Minibinder variants against a DUF6457 domain-containing protein from Nesterenkonia

The surface that the binder covered on the Nesterenkonia DUF6457 domain-containing protein consisted of two helical stretches and the loop between them. Alanines, valines, a leucine and a tyrosine gave it a partly nonpolar character. The loop carried a glutamine, and a row of arginines ran along the second helical stretch.

Target sequence: MAERSEQEITRESIDQWVQELSRELEIEGVPIDVDAVLRLAGVAAHTVVRPAAPVTTFLIGYVTGLAEASGQADFERASRAATRVAERLLEGRGGAGD

Starting sequence of the 91-residue helical minibinder: MSEKERQLKEAVEEAFEAVKKGEFDSEETKDKIVKIFIEMGEEDLADEVFVIIAAGEHQLSLHGPSKEIMRSMVKAWKRIVDRYIKLKLAQ

Structure prediction before any mutation:
């Protein structure tokens, strides 16, 4: 059995947690893009301040759910669009702040 | 500024006037802006317009017709349009 990296172990733990939590919340079928969530969190943490990461992803999740529930877009489109809104704002802040 | 960029600005200005007149239709405004962005090949921006309408419509369903909420929706669309036009002028 080959040695696994700490990143692989950490990612497996995240995936297991997401599955468990999604089951308890009755959203197992929701196609959550964990990589995209983690990337946005990282950008927010480094551009604004580390605690901004969980706040940012929470806001994106809220808006994504509203867009899907309203029938405006499926989950994946809504999540991608909301994430891009945040990324554009973070990009402008990073260019101006640096 | 291109004709499509002018049409985007006009759609936003017309929406603000519609709010003032009590004639604002969020789906009509959304469809107009989305159509223009799609015609420009900007499908990602068209998707962002969808996100804005969902949040605004949810607020309207909770609080009823409110000019404050309607203005906020149009302002959010204006930010998308203005940001796009500014980016194009810088190129």
């Amino acid at each position: 059995m080959a040695e696994r990296s700490e990143q692989e172990i950490t990612r497996e733990s995240i995936d297991q947690w997401v599955q468990e939590l999604s089951r308890e919340l009755e959203i197992e079928g929701v196609p959550i893009d964990v990589d995209a969530v983690l990337r946005l969190a990282g950008v927010a943490a480094h551009t604004v301040v580390r605690p901004a990461a969980p706040v940012t992803t929470f806001l994106i999740g809220y808006v994504t759910g509203l867009a899907e529930a309203s029938g405006q877009a499926d989950f994946e489109r809504a999540s991608r669009a909301a994430t891009r809104v945040a990324e554009r704002l973070l990009e402008g802040r990073g260019g101006a702040g640096d | 500024m291109s004709e499509k960029e002018r049409q985007l600005k006009e759609a936003v200005e017309e929406a603000f006037e519609a709010v003032k007149k009590g004639e604002f239709d969020s789906e009509e405004t959304k469809d107009k802006i989305v159509k223009i962005f799609i015609e420009m090949g900007e499908e990602d921006l068209a998707d962002e317009v969808f996100v804005i309408i969902a949040a605004g419509e949810h607020q309207l369903s909770l609080h009823g017709p409110s000019k404050e909420i309607m203005r906020s929706m149009v302002k959010a669309w204006k930010r998308i349009v203005d940001r796009y036009i500014k980016l194009k002028l810088a190129q």

All structures and outcomes described here were predicted by computation, and none was tested by experiment. Each variant was made from the best design up to that point, called the reference, and compared with it. Mutations always refer to the binder.

Glu48Tyr/Arg83Val ranked worse than the starting design. It removed an acid from the binder's third helix and a base from its fourth. Neither design could be placed reliably on the target, so no contacts were available to explain the difference.

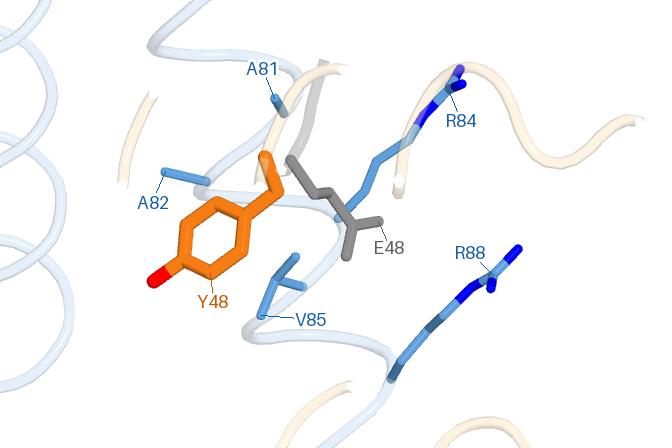
Glu48Tyr, with the old side chain in gray, the new one in orange, and target residues Ala81, Ala82, Arg84, Val85 and Arg88 in blue. Dashes in these pictures mark polar contacts in a single prediction; some don't hold up in repeat predictions, and the text doesn't count them.

Phe50Arg, in the third helix, ranked far better and became the reference. The binder now took up a defined position, with Arg50 resting against the target's loop residue Gln72. A long polar side chain may have suited that neighbor better than an aromatic ring. However, Arg50 also lay near the like-charged target Arg77, so its contacts explained the gain only in part.

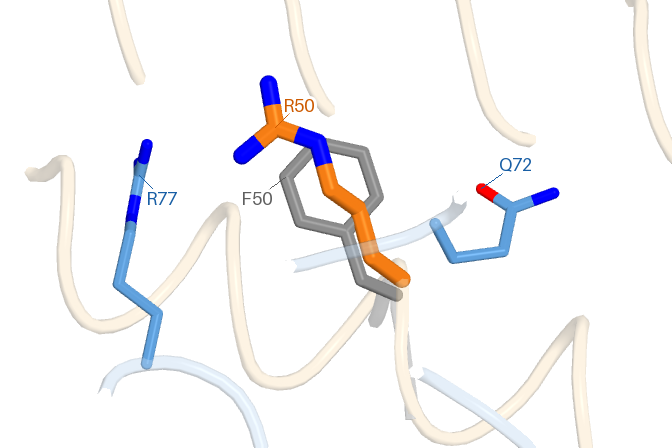
Phe50Arg beside target Gln72 and Arg77.

Lys30His/Ala54Leu was predicted to be severely damaging. In the reference, Lys30 in the second helix formed a hydrogen bond with target Gln72, and Ala54 in the third fitted against target Ala67. The variant had no dependable binding position. Histidine may have been too short to keep the bond, or leucine too large for the space, but the two effects could not be separated.

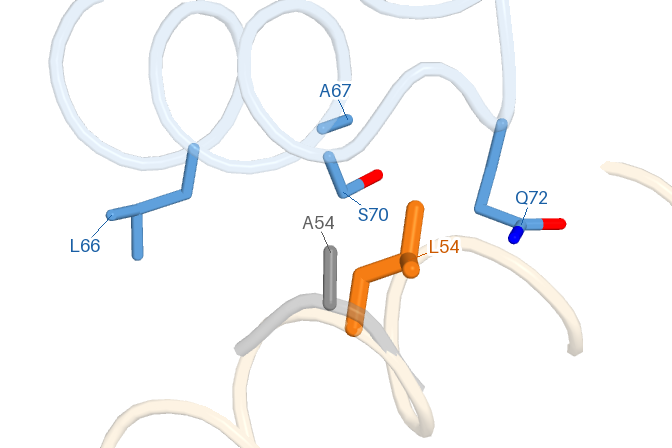
Ala54Leu with target Leu66, Ala67, Ser70 and Gln72.

With Glu27Tyr/Glu48Phe, predicted binding was much weaker. Binder Glu27 had only grazed target Gln72, whereas Glu48 had lain against target Ala81 and Val85 and formed salt bridges with Arg84 and Arg88. The variant's placement became uncertain. Phenylalanine could offer nonpolar contact but no charge pairing, which made position 48 the likelier cause, though it was not changed alone.

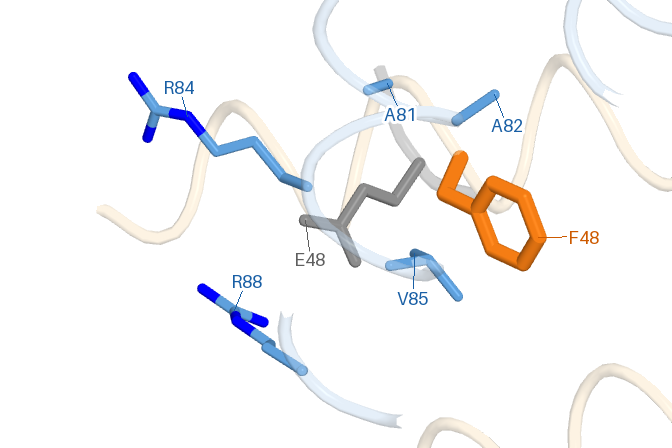
Glu48Phe among target Ala81, Arg84, Val85 and Arg88.

Asp44Trp, in the third helix, ranked worse. The aspartate had rested against target Arg84, and the tryptophan reached both Arg80 and Arg84. Broader contact was therefore not enough, and a negative charge probably served better beside these arginines than a large ring.

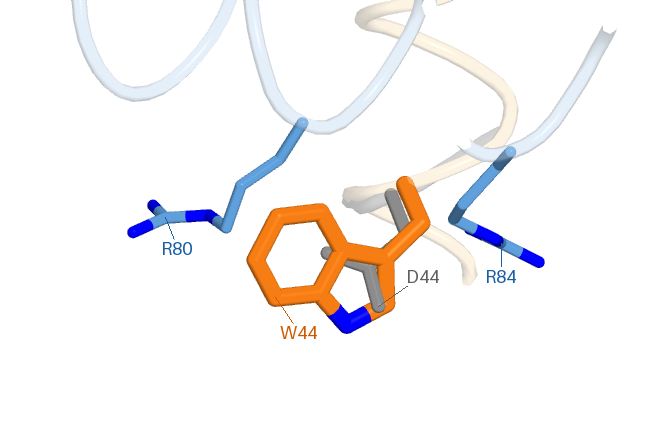
Asp44Trp next to target Arg80 and Arg84.

Met40Leu was predicted to be advantageous and was carried forward with Arg50. Neither side chain at this second-helix position made lasting contact with the target, so any benefit was presumably indirect, perhaps through the binder's own packing. In the new reference, binder Glu27 formed a hydrogen bond with target Gln72, and Asp44 a salt bridge with target Arg84.

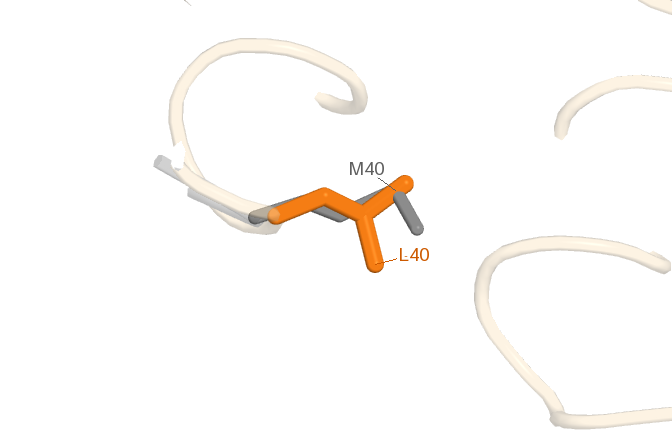
Met40Leu, with no target residue near enough to be drawn.

Val51Leu/Ala55Glu ranked far worse than this reference. Binder Val51 had sat against target Val63 and Ala78, and leucine extended the contact to Ala81 and Ala82. Binder Ala55 had only brushed target Val63 and Leu66, while glutamate leaned on Leu66 and hydrogen-bonded to Tyr62. Meanwhile, binder His58 lost its own bond to Tyr62, and Glu48 lost contact with target Ala81. The larger side chains seemed to gain their contacts at the expense of the surrounding fit.

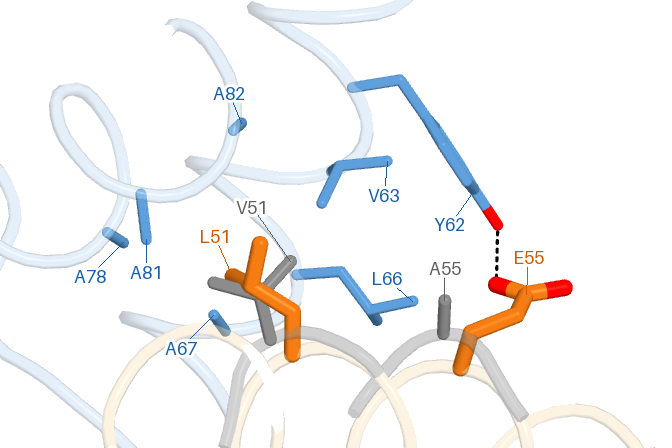
Val51Leu/Ala55Glu facing target Tyr62, Val63, Leu66, Ala78, Ala81 and Ala82.

Glu48Asp/Arg83Leu gave much weaker predicted binding. Aspartate kept the salt bridges to target Arg84 and Arg88 but, being one methylene shorter, no longer covered Ala81 and Val85. Binder Leu83 still touched target Arg88, without the former meeting of like charges. Elsewhere, binder Val51 exchanged target Val63 for Ala81, and Asp44 gained a backbone hydrogen bond with target Arg84. Charge alone appeared insufficient at position 48, although the leucine could also have contributed to the loss.

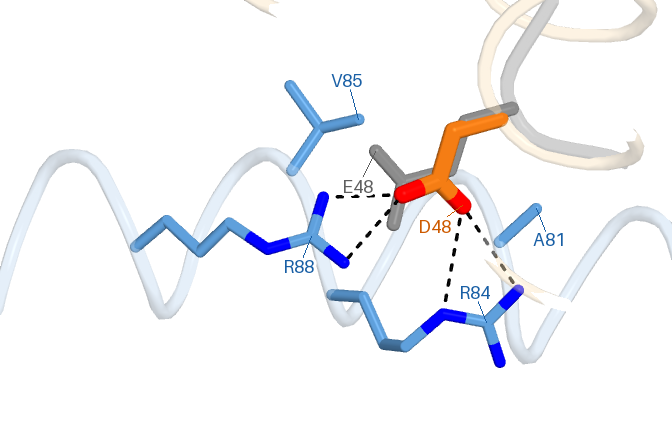
Glu48Asp with target Ala81, Arg84, Val85 and Arg88.

Val51Ala/Arg83Glu was predicted to be highly damaging. The reference contacts of Val51 with target Val63 and Ala78, and of Arg83 with target Arg88, gave way to a complex with no reliable arrangement. Since glutamate could in principle complement Arg88, the loss of valine's nonpolar bulk was the more plausible explanation, though an unproven one.

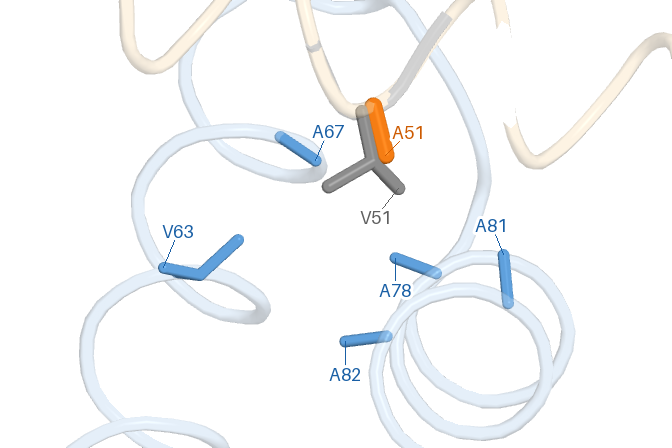
Val51Ala opposite target Val63, Ala67, Ala78, Ala81 and Ala82.

The variant Lys30Thr/Asp47Leu ranked far worse. Threonine lost the lysine's hydrogen bond to target Gln72 and found no stable substitute. Leucine touched target Arg77 and Ala81 but could not replace the aspartate's salt bridge to Arg77. Binder Val51 shifted from target Val63 toward Ala67 and Ala81, Ile52 met target Val85, and Glu27 lost its bond to Gln72. Neither the added nonpolar contact nor the separation of binder Arg50 from target Arg77 appeared to repay the polar losses.

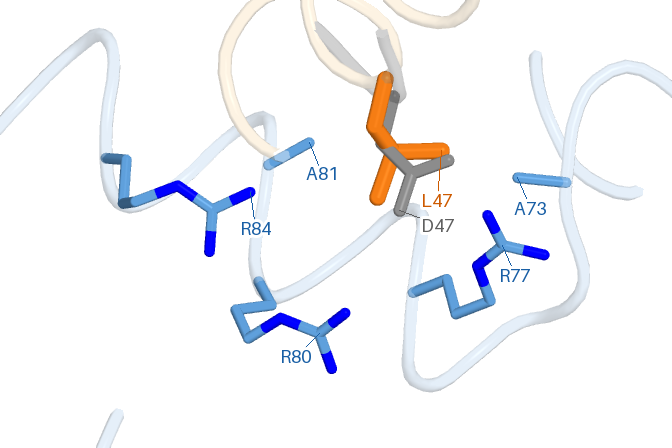
Asp47Leu near target Ala73, Arg77, Arg80, Ala81 and Arg84.

For Asp44Leu/Glu48Pro, predicted binding was far weaker. The mutations removed the acids that had paired with target Arg84 and, in the case of Glu48, Arg88, and the binder could no longer be positioned with confidence. Proline, which lacks a backbone amide hydrogen, may also have disturbed the third helix.

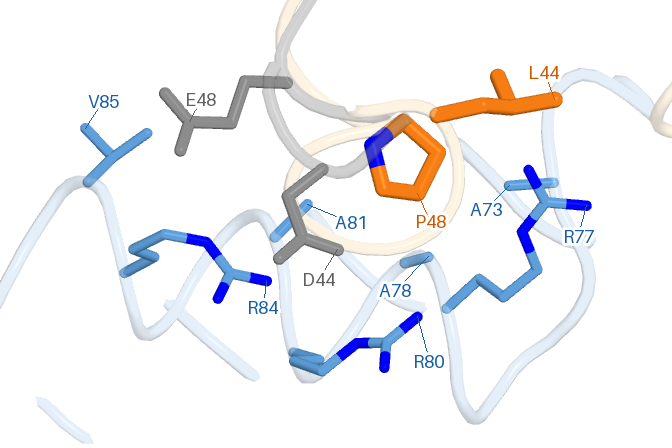
Asp44Leu/Glu48Pro laid onto the reference pose, with target residues including Arg80, Ala81, Arg84 and Val85.

Asp44Glu/Asp47Tyr ranked worse. Glu44 formed salt bridges with target Arg80 and Arg84, where aspartate had paired only with Arg84. Tyr47 lay against target Ala73 and Arg77 but gave up the salt bridge to the latter. Binder Glu48 also lost its pairing with Arg84, and Val51 its contact with target Ala78. These losses may have outweighed the new pairing.

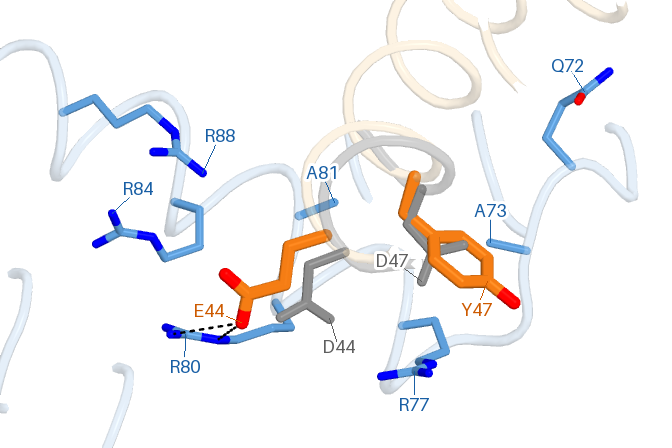
Asp44Glu/Asp47Tyr alongside target Ala73, Arg77, Arg80 and Arg84.

Glu27Leu, in the second helix, was predicted to be damaging. The glutamate's hydrogen bond to target Gln72 was replaced by a glancing contact. Because a leucine side chain cannot bond to an amide, this single mutation suggested that the polar interaction was useful.

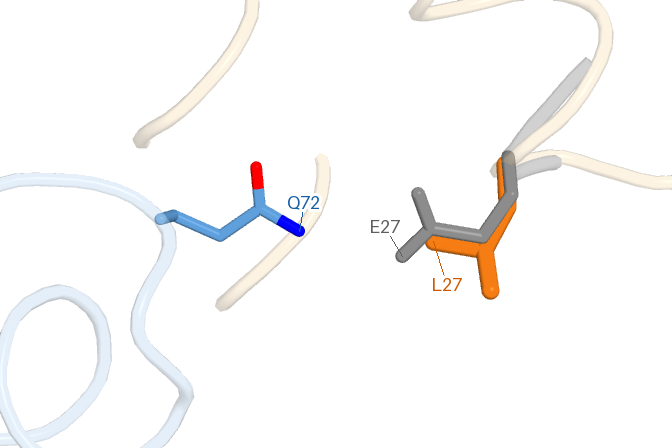
Glu27Leu beside target Gln72.

Glu27Arg also weakened predicted binding. Arginine scarcely met target Gln72, and the hydrogen bonds to it from both position 27 and binder Lys30 disappeared. Taken with the leucine result, this pointed to a preference for a hydrogen-bond acceptor here, whose negative charge may also have helped to orient Lys30.

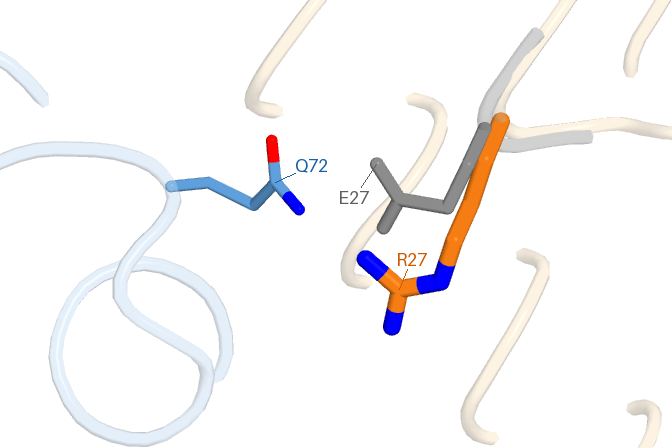
Glu27Arg beside target Gln72.

Asp47Glu ranked far worse, despite preserving the charge. Aspartate had fitted against target Arg77 and formed a salt bridge with it, whereas glutamate only skimmed Ala73, Arg77 and Ala81. Binder Lys30 and Val51 also lost their respective contacts with target Gln72 and Val63. Side-chain length thus seemed critical, with one extra methylene enough to unsettle other parts of the interface.

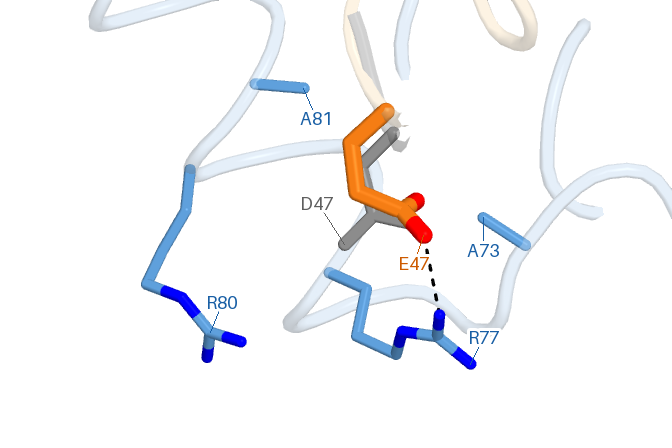
Asp47Glu with target Ala73, Arg77, Arg80 and Ala81.

Leu45Tyr/Arg83Ser gave much stronger predicted binding and became the reference. Position 45 remained marginal, with leucine brushing target Arg88 and tyrosine brushing Arg84 and Arg88. Ser83 kept contact with Arg88 and formed a hydrogen bond where two positive charges had been neighbors. Relief of repulsion was a plausible contribution, but the variants with valine, leucine or glutamate here had also removed that charge and ranked lower, each alongside a mutation at position 48 or 51. The gain could be assigned only to the pair.

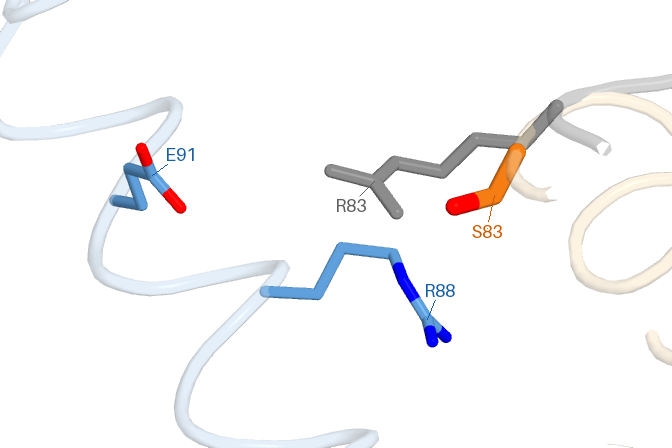
Arg83Ser near target Arg88 and Glu91.

This last variant was the best overall. It carried Met40Leu/Leu45Tyr/Phe50Arg/Arg83Ser, ranked far better than the starting design and had a confidently predicted interface.

Final sequence: MSEKERQLKEAVEEAFEAVKKGEFDSEETKDKIVKIFIELGEEDYADEVRVIIAAGEHQLSLHGPSKEIMRSMVKAWKRIVDSYIKLKLAQ

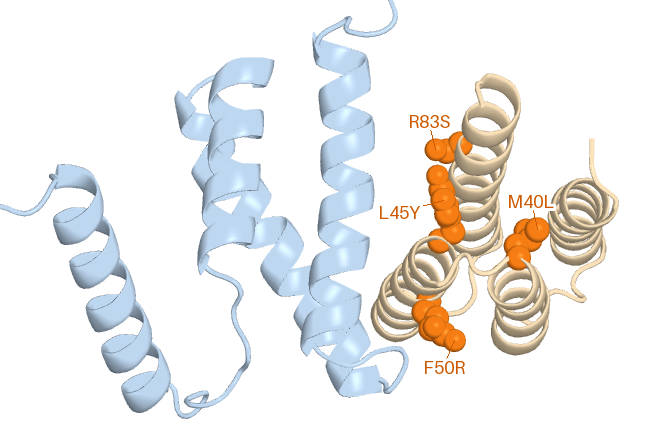
The whole final complex, with the target in pale blue, the binder in pale orange and the side chains that differ from the start as orange spheres.

Against this target, the predictions favored a binder helix that presented acids of suitable length to the arginine row. Asp44 paired with target Arg80 and Arg84, the short Asp47 with Arg77, and the longer Glu48 with Arg84 and Arg88 while covering Ala81 and Val85. On the nonpolar patch they favored compact side chains, with Val51 against target Val63 and Ala78, and Ala54 against target Ala67. Beside these, binder His58 bonded to target Tyr62. Around target Gln72, the preferred binder residues were Arg50, the hydrogen-bond donor Lys30, and Glu27, although the last was not among the final design's main contacts. Leu40 was favored away from the interface, and Tyr45 together with a small polar Ser83 near target Arg88.

The predictions disfavored variants that traded the interface acids for nonpolar or aromatic residues, altered acid length at position 47 or 48, shortened Lys30, or resized the small residues facing the nonpolar patch. Much of that evidence came from paired mutations, so the preferences at positions 27, 40, 44, 47 and 50, each changed alone, were the most directly supported.